# Designing a nanobody against a CheY family response regulator

The target is a chemotaxis signal relay system CheY family response regulator from Gammaproteobacteria.

Target sequence: MKKRILLVEDNLATQSQLIEILQALGYSPATANDGLGGLNLALNKRFDLIITDHKMPLMDGLVLARNLREDSFYKNVPIVLLTTDDYSLVAARAEKLNINTVLAKPLNKGDLAAALNDYAEQDIA

Starting nanobody, numbered sequentially along its chain: EVQLVESGGGVVQPGGSLRLSCVASRISIRFRMMAWYRQTPGNQRDWLATITSRGSAIYADSVKGRFTVSRDNAKNTVYLQMNSLRPEDTALYYCRDSSSNYWGQGTLVTVSS

Computed backbone of the complex, before any changes:
């Protein structure tokens, strides 16, 4: 079964790099350039995994996750948060929002592959 | 101050084994993605393996089947078991907290006959 991934990233160069990594891993992600666009896509289509940048204009990744967790479908959908902040600075909010993985930038393909593989064998409950 | 401290490096003959340790202080590794990298002089750090907070692992092709990453959250420690070592495995080995981009100082592994 092919996972449907939503990638929310406001930097177009970074977005293109992440798309290439995801495609090399066998995924074809849908993309959004900001949190509001990401939320709109998620509510109009169903995704099995969300990858979001933390810091974005208007709606950041934590606010996006909070809105998603209010929707019954996304209550347990895995969210991967990409951040430049120390994990300890976001840990309490990420845990409260059931954010499953935090990865620091700059990203490595191996780290992203590991995060995705961890969710590949899990059913969405 | 957060520190990751690698140890267990040394000199070993081809075909030998070493076990590296990475002990974290001032942070808990329990919910963090942890990784091993290595670096030879004049080159960038090469990714070797990542272990997730749930204990699953992904390896670079160059080390798959020879290296095993593991974690002991109670000891706040990540391990790299290196078997069937080759001269090209000679490098400075680094531990990384991939959830926060912290790096250790490295431990040197030399594989020579």
């Amino acid at each position: 079964m092919k996972k449907r991934i939503l990638l929310v990233e406001d930097n177009l160069a970074t977005q293109s790099q992440l798309i290439e990594i995801l495609q090399a891993l066998g995924y074809s992600p849908a993309t959004a350039n900001d949190g509001l666009g990401g939320l709109n896509l998620a509510l109009n289509k169903r995704f099995d995994l969300i990858i979001t940048d933390h810091k974005m204009p208007l709606m950041d990744g934590l606010v996006l996750a909070r809105n998603l967790r209010e929707d019954s479908f996304y209550k347990n959908v895995p969210i991967v948060l990409l951040t430049t902040d120390d994990y300890s600075l976001v840990a309490a909010r990420a845990e409260k929002l059931n954010i499953n993985t935090v990865l620091a930038k700059p990203l490595n393909k191996g780290d992203l592959a590991a995060a995705l593989n961890d969710y590949a064998e899990q059913d969405i409950a | 101050e957060v520190q990751l401290v690698e140890s267990g490096g040394g000199v070993v003959q081809p075909g030998g084994s070493l076990r590296l340790s990475c002990v974290a202080s001032r942070i808990s590794i329990r919910f963090r993605m942890m990784a091993w990298y290595r670096q030879t002089p004049g080159n960038q750090r090469d990714w070797l393996a990542t272990i997730t907070s749930r204990g699953s692992a992904i390896y670079a092709d160059s080390v798959k089947g020879r290296f095993t990453v593991s974690r002991d959250n109670a000891k706040n420690t990540v391990y790299l078991q290196m078997n069937s070592l080759r001269p090209e495995d000679t490098a400075l080995y680094y531990c990384r907290d991939s959830s926060s981009n912290y790096w250790g100082q490295g431990t040197l592994v030399t594989v020579s006959s």

All structures and binding outcomes here are computed predictions, not laboratory measurements.

## CDR2 and the target's helix

Problem 1. What does Ser56Arg/Ile58Phe, in CDR2, do to the starting design?

Solution. Predicted affinity decreases. Originally, Ser56 hydrogen-bonds to target Asp118 and Ile58 rests on target Ala114 and Asn117. The variant cannot be placed reliably, but arginine may be too long to replace serine's bond.

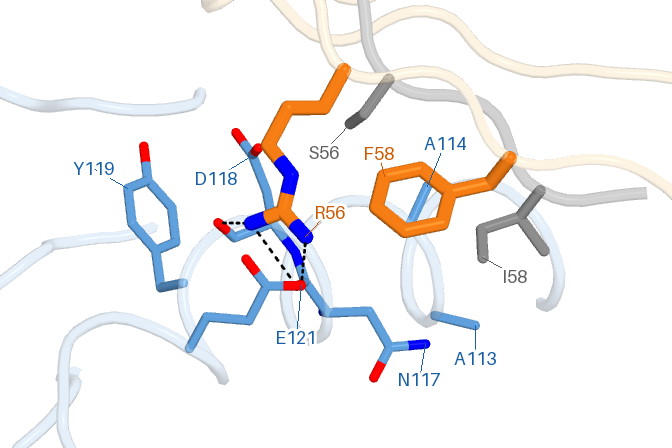
Ser56Arg/Ile58Phe, with old side chains gray, new ones orange, and target residues including Ala114, Asn117 and Asp118 blue. Each close-up shows one of several predicted models, with close polar atoms joined by dashes; the discussion ignores those that don't recur across predictions.

Problem 2. What if Ile58Phe accompanies a CDR1 mutation, as Met33Leu/Ile58Phe?

Solution. Predicted affinity is essentially unchanged, and the starting design stays. Leu33 keeps methionine's contacts with target Thr101, Leu103 and Ala115 but loses Ala114, while Phe58 trades target Asn117 for Ala113. Phenylalanine is tolerated here, which casts suspicion on Ser56Arg in the first trial.

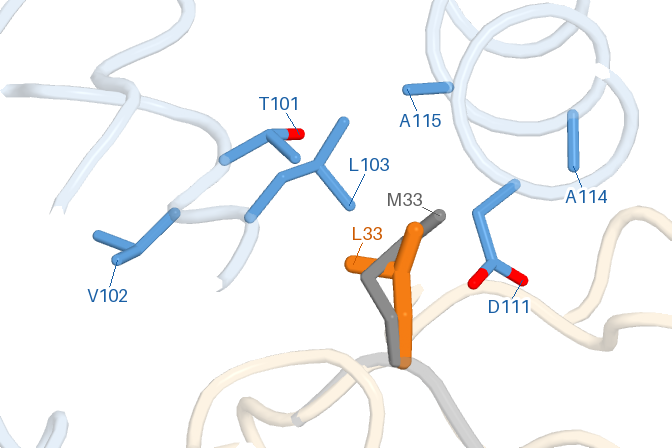
Met33Leu beside target Thr101, Leu103 and Ala115.

Problem 3. How does Ser53Asn/Arg54Leu, in CDR2, fare?

Solution. Predicted affinity increases, and both mutations are carried forward. Ser53 has no steady partner, whereas Asn53 grazes target Asn100, Thr101 and Tyr119. Leu54 keeps arginine's contact with target Asp118 and adds Tyr119. Leucine plausibly suits that aromatic ring, though either mutation could supply the gain.

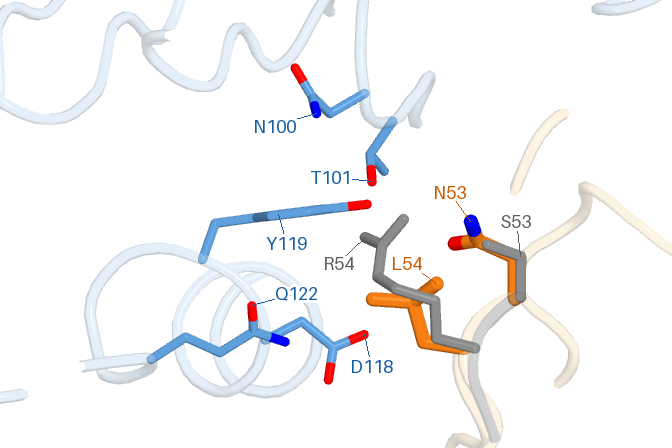
Ser53Asn/Arg54Leu near target Asn100, Asp118 and Tyr119.

## Around target Asp111 and the neighboring strand

Problem 4. What follows from Leu54Glu/Ser98Thr/Tyr102His, spanning CDR2 and CDR3?

Solution. Predicted affinity decreases sharply, and no dependable complex emerges. In the best design so far, Leu54 lies against target Asp118, Ser98 hydrogen-bonds to target Ala104 and Asp111, and Tyr102 bonds to target Asp86. Glutamate may repel Asp118, and the other mutations may disturb those bonds.

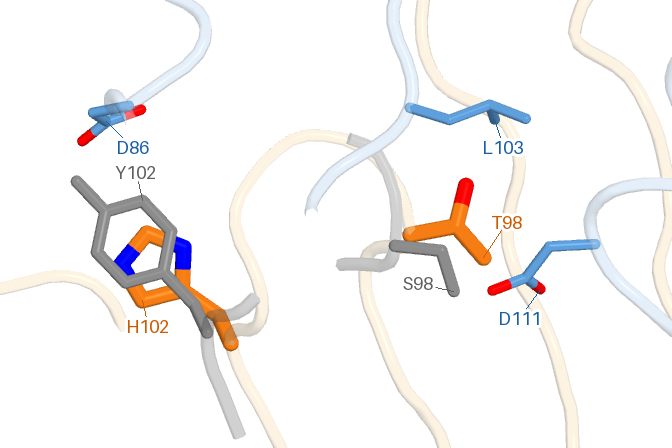
Ser98Thr/Tyr102His with target Asp86, Leu103 and Asp111.

Problem 5. What is the effect of Met33Leu/Ser98Tyr, in CDR1 and CDR3?

Solution. There is a large decrease in predicted affinity, with the binding geometry unresolved. Met33 contacts target Leu103, Ala114 and Ala115, and leucine is tolerated there in trial 2. Tyrosine is the likelier cause, since its ring may not fit where Ser98 pairs its backbone with target Ala104 and bonds to Asp111.

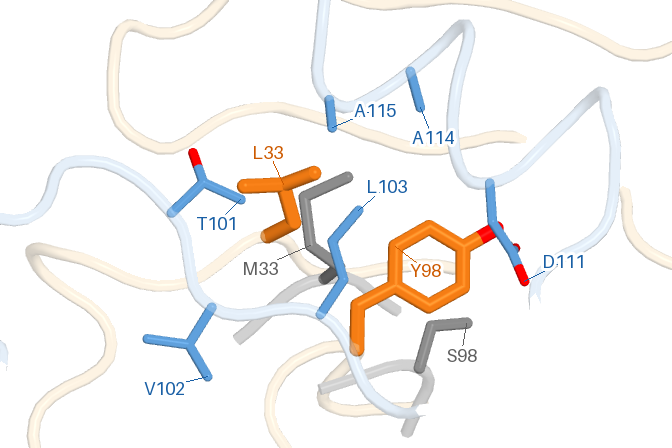
Met33Leu/Ser98Tyr near target Leu103, Asp111 and Ala115.

Problem 6. How does the design respond to Met33Trp/Thr50Tyr, in CDR1 and CDR2?

Solution. Its predicted affinity decreases greatly. Before mutation, Met33 sits between the target's strand and helix, and Thr50 hydrogen-bonds to target Asp111. Large rings could crowd this area, though there is no trustworthy model to confirm it.

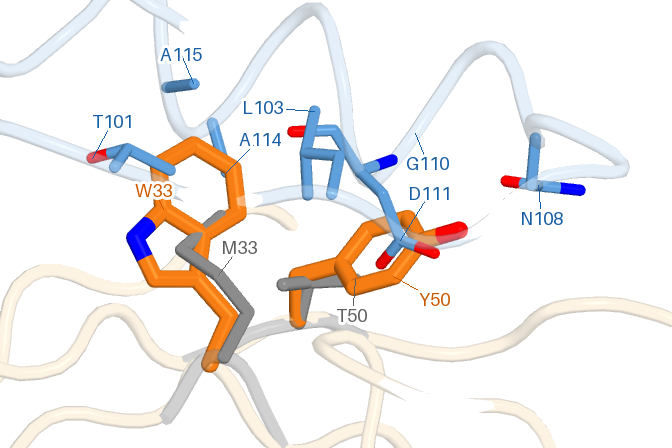
Met33Trp/Thr50Tyr laid onto the earlier design's pose, by target Leu103, Asp111 and Ala114.

## The flanks at target Asn117 and Tyr87

Problem 7. What does Ala57Thr/Ile58Ala do in CDR2?

Solution. It increases predicted affinity, and both mutations are kept. Ala57 has no stable contact, but the Thr57 backbone hydrogen-bonds to target Asn117. Ala58 lies on target Ala113 and Ala114, where isoleucine meets Ala114 and Asn117. Binder Ser56 gains contact with target Asn117 and a backbone bond to Asp118, and binder Arg32 gains a salt bridge to target Asp86. The pair may let CDR2 settle closer to the helix.

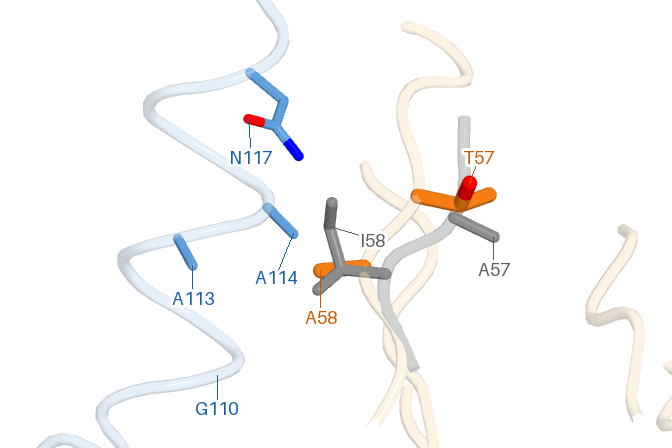
Ala57Thr/Ile58Ala beside target Ala113, Ala114 and Asn117.

Problem 8. What comes of Phe31Ser/Met33Leu/Ser100Ala, in CDR1 and CDR3?

Solution. Predicted affinity increases, making this the best design so far. Ser31 replaces phenylalanine's packing against target Tyr87 with backbone and side-chain hydrogen bonds. Leu33 adds target Thr101 to methionine's contacts with Leu103 and Ala115. Ala100 rests on target Tyr87, giving up serine's bonds to Asp86 and the Tyr87 backbone. Target Asp86 also loses its salt bridge with binder Arg32 and its packing with binder Tyr102. Together, the gains apparently outweigh these losses.

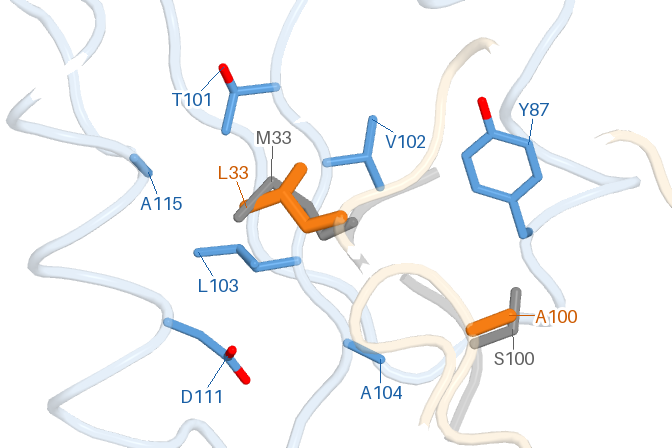
Met33Leu/Ser100Ala with target Tyr87, Thr101 and Leu103.

## The helix face from target Asp111 to Tyr119

Problem 9. How does Ser31Thr/Thr50Asp/Gly55Ala, in CDR1 and CDR2, compare?

Solution. Predicted affinity decreases steeply, and the variant's placement is uncertain. Aspartate puts a negative charge where Thr50 bonds to target Asp111, so repulsion is plausible. Changing Ser31, bonded to target Tyr87, or Gly55, which brushes target Asp118, may also contribute.

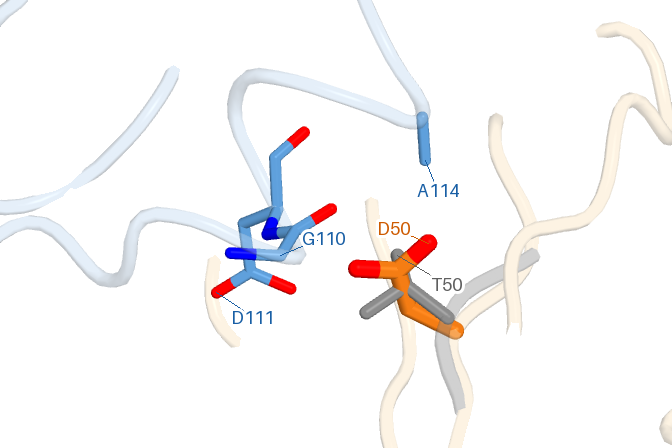
Thr50Asp superimposed on the earlier design's pose, near target Gly110, Asp111 and Ala114.

Problem 10. What happens with Ala35Val/Leu54Tyr, in CDR1 and CDR2?

Solution. A large decrease in predicted affinity follows. Ala35 lightly touches target Asp111, and Leu54 lies against target Asp118 and Tyr119. Both replacements add bulk, but without a reliable complex the contacts cannot explain the loss.

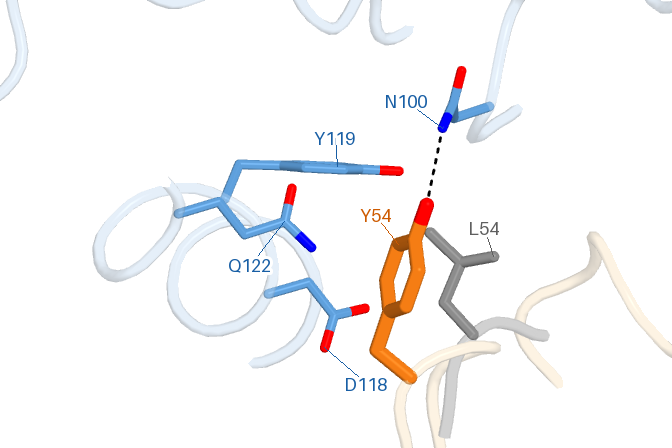
Leu54Tyr beside target Asp118, Tyr119 and Gln122.

Problem 11. Where does Thr50Glu/Ala58Met, in CDR2, lead?

Solution. Predicted affinity decreases greatly, with no credible bound structure. As in trial 9, an acid replaces the threonine bonded to target Asp111, again suggesting repulsion. Methionine may also disturb the fit of Ala58 against target Ala113 and Ala114.

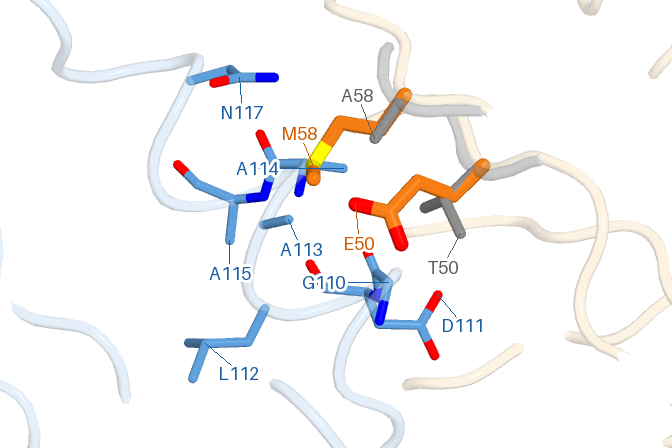
Thr50Glu/Ala58Met overlaid on the earlier design's pose, with target Asp111, Ala113 and Ala114.

## The target's strand and adjoining loops

Problem 12. What does Asn53Pro/Ser98Thr do in CDR2 and CDR3?

Solution. It sharply decreases predicted affinity and leaves the new contacts uncertain. In the best design so far, Asn53 hydrogen-bonds to the backbone of target Asn100, which proline's side chain cannot do. Threonine keeps the hydroxyl of Ser98, but its extra methyl may crowd target Asp111. Neither effect is isolated.

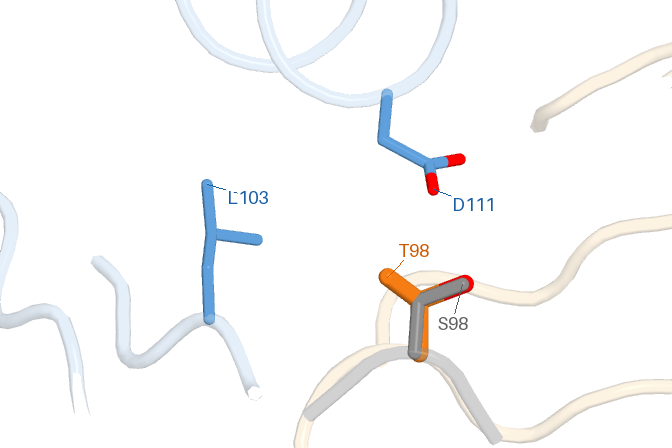
Ser98Thr beside target Leu103 and Asp111.

Problem 13. How does Leu33Tyr/Gly55Arg, in CDR1 and CDR2, turn out?

Solution. Predicted affinity decreases by a wide margin. Tyr33 keeps leucine's contacts and adds target Asp111, while Arg55 loses glycine's light touch on target Asp118. Binder Asn53 loses its bond to target Asn100, and binder Ser56 its backbone-mediated bonds with target Asp118. Added bulk or the loss of glycine's flexibility may displace CDR2.

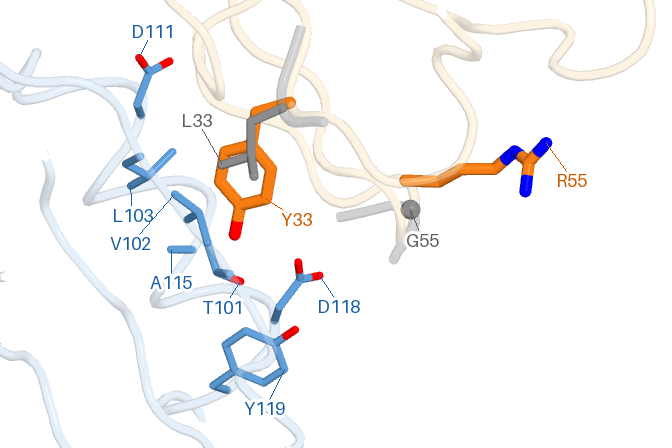
Leu33Tyr/Gly55Arg near target Leu103, Asp111 and Asp118.

Problem 14. What results from Leu33Phe/Ala100Thr, in CDR1 and CDR3?

Solution. The pair decreases predicted affinity. Phe33 also adds target Asp111 to leucine's contacts, and Thr100 stays on target Tyr87. Elsewhere in the binder, Leu54 leaves target Tyr119, Ser56 loses its backbone bond to target Asp118, and Arg96 loses its bond to target Pro106. A ring at position 33 may gain local contact at the expense of the wider fit.

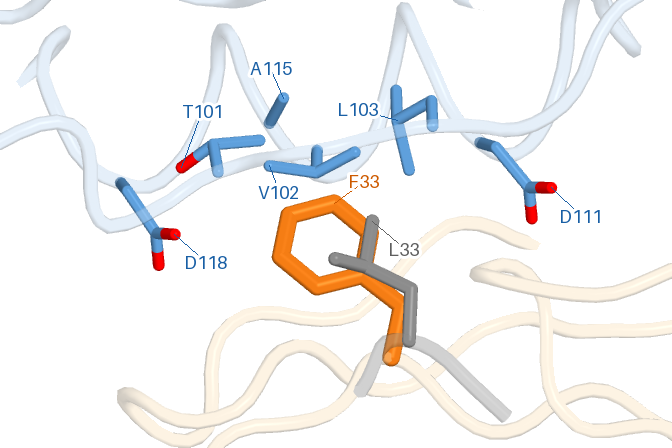
Leu33Phe among target Thr101, Leu103, Asp111 and Ala115.

Problem 15. What is the outcome of Thr57Val/Ser99Gln, in CDR2 and CDR3?

Solution. Predicted affinity decreases steeply. Val57 only grazes target Asn117, without threonine's backbone bond. Gln99 touches target Tyr87 and Val102 but lacks serine's bond to the Val102 backbone. Binder Ser31 loses its side-chain bond to target Tyr87, Asn53 its bond to target Asn100, and Leu54 its contact with target Tyr119. Such scattered losses suggest that the nanobody shifts.

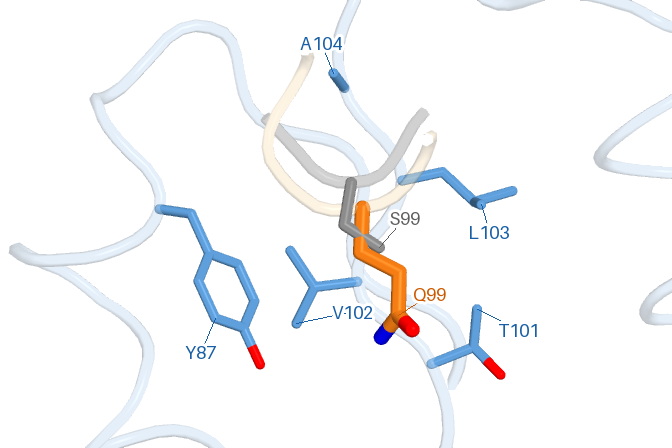
Ser99Gln beside target Tyr87 and Val102.

## Binder Arg96 and the surrounding loops

Problem 16. How does Ser31Leu/Arg96Gly, in CDR1 and CDR3, affect the design?

Solution. There is a large decrease in predicted affinity, and no convincing complex. Leucine lacks the hydroxyl that Ser31 offers target Tyr87. Glycine removes the side chain that forms a salt bridge with target Asp111 and bonds to the backbone of target Pro106. Either loss could matter.

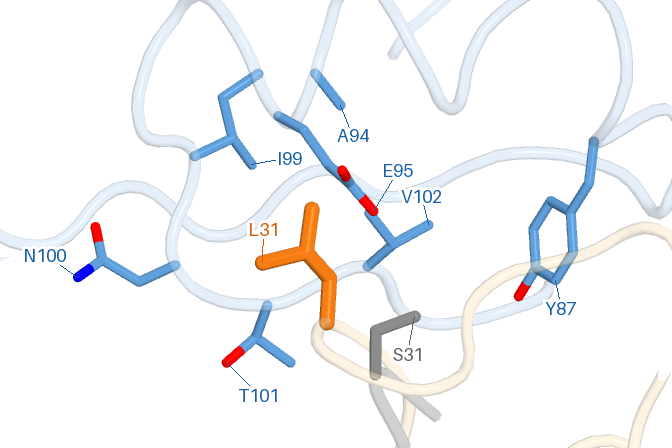
Ser31Leu near target Tyr87, Asn100 and Val102.

Problem 17. What about Thr52Trp/Asn53Met/Arg96Gln, in CDR2 and CDR3?

Solution. Predicted affinity decreases greatly, and the pose is unreliable. Tryptophan may not fit where Thr52 touches target Ala114 and bonds to Asp118. Methionine cannot reproduce asparagine's bond to target Asn100, and neutral glutamine cannot form the salt bridge with target Asp111.

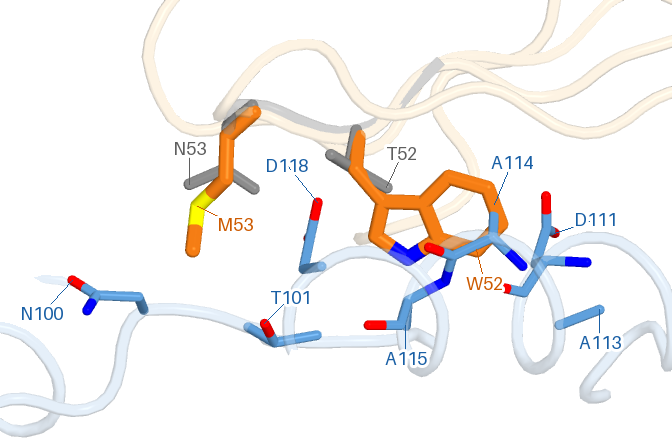
Thr52Trp/Asn53Met laid onto the earlier design's pose, by target Asn100, Ala114 and Asp118.

Problem 18. What does Ala35Leu/Arg96Ala/Tyr102Arg do in CDR1 and CDR3?

Solution. Predicted affinity decreases sharply, with no well-defined binding arrangement. Near target Asp111, Leu35 adds bulk and Ala96 removes the opposing charge. Arg102 replaces a tyrosine bonded to target Asp86. Every trial replacing Arg96 fares badly, which suggests that it matters, although it is never mutated alone.

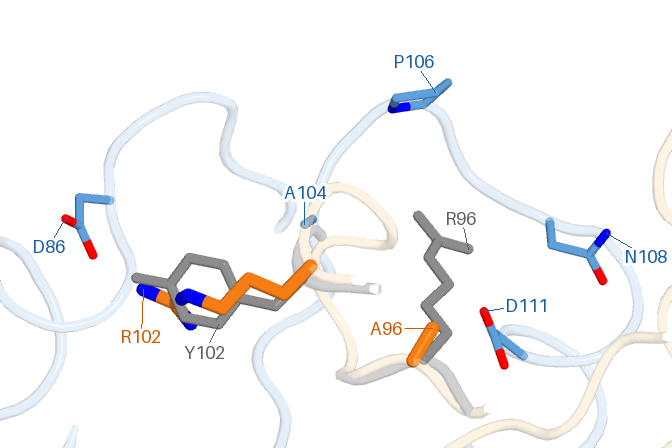
Arg96Ala/Tyr102Arg superimposed on the earlier design's pose, with target Asp86, Pro106 and Asp111.

## The whole interface

The best design overall comes from trial 8 and carries Phe31Ser/Met33Leu/Ser53Asn/Arg54Leu/Ala57Thr/Ile58Ala/Ser100Ala. Its predicted affinity increases greatly over the start, and its interface is modelled with confidence.

Final sequence: EVQLVESGGGVVQPGGSLRLSCVASRISIRSRLMAWYRQTPGNQRDWLATITNLGSTAYADSVKGRFTVSRDNAKNTVYLQMNSLRPEDTALYYCRDSSANYWGQGTLVTVSS

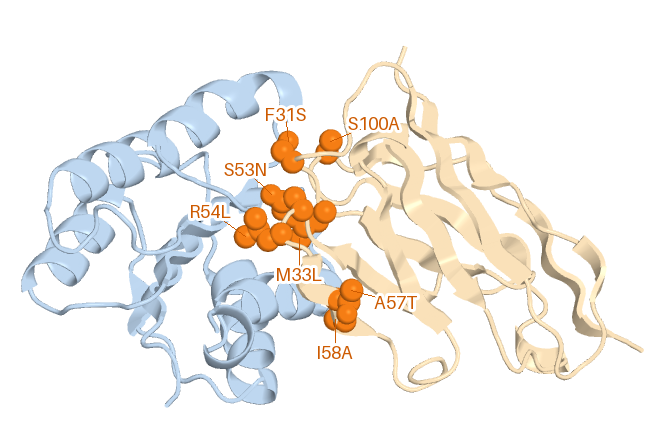
The final complex, with the target pale blue, the binder pale orange, and side chains that differ from the start as orange spheres.

At the center, the predictions favor surrounding target Asp111 with a positive charge, binder Arg96, and small hydroxyl side chains, Thr50 and Ser98. Beside them, an aliphatic residue such as Leu33 suits the patch formed by target Thr101, Leu103 and Ala115.

Along the helix, they favor short polar residues, Thr52 and Ser56, against target Asp118, with Leu54 on target Tyr119 and Asn53 bonded to target Asn100. The Thr57 and Ala58 pair fits the surface from target Ala113 to Asn117. On the other flank, small binder residues Ser31, Ser99 and Ala100 gather around target Tyr87, with Ser99 also bonding to the strand.

Because every trial combines mutations, advice on single positions is an inference. The predictions favor avoiding acids at binder position 50, aromatic rings at 33, larger side chains at 35, 55, 98 and 99, and the removal of Arg96.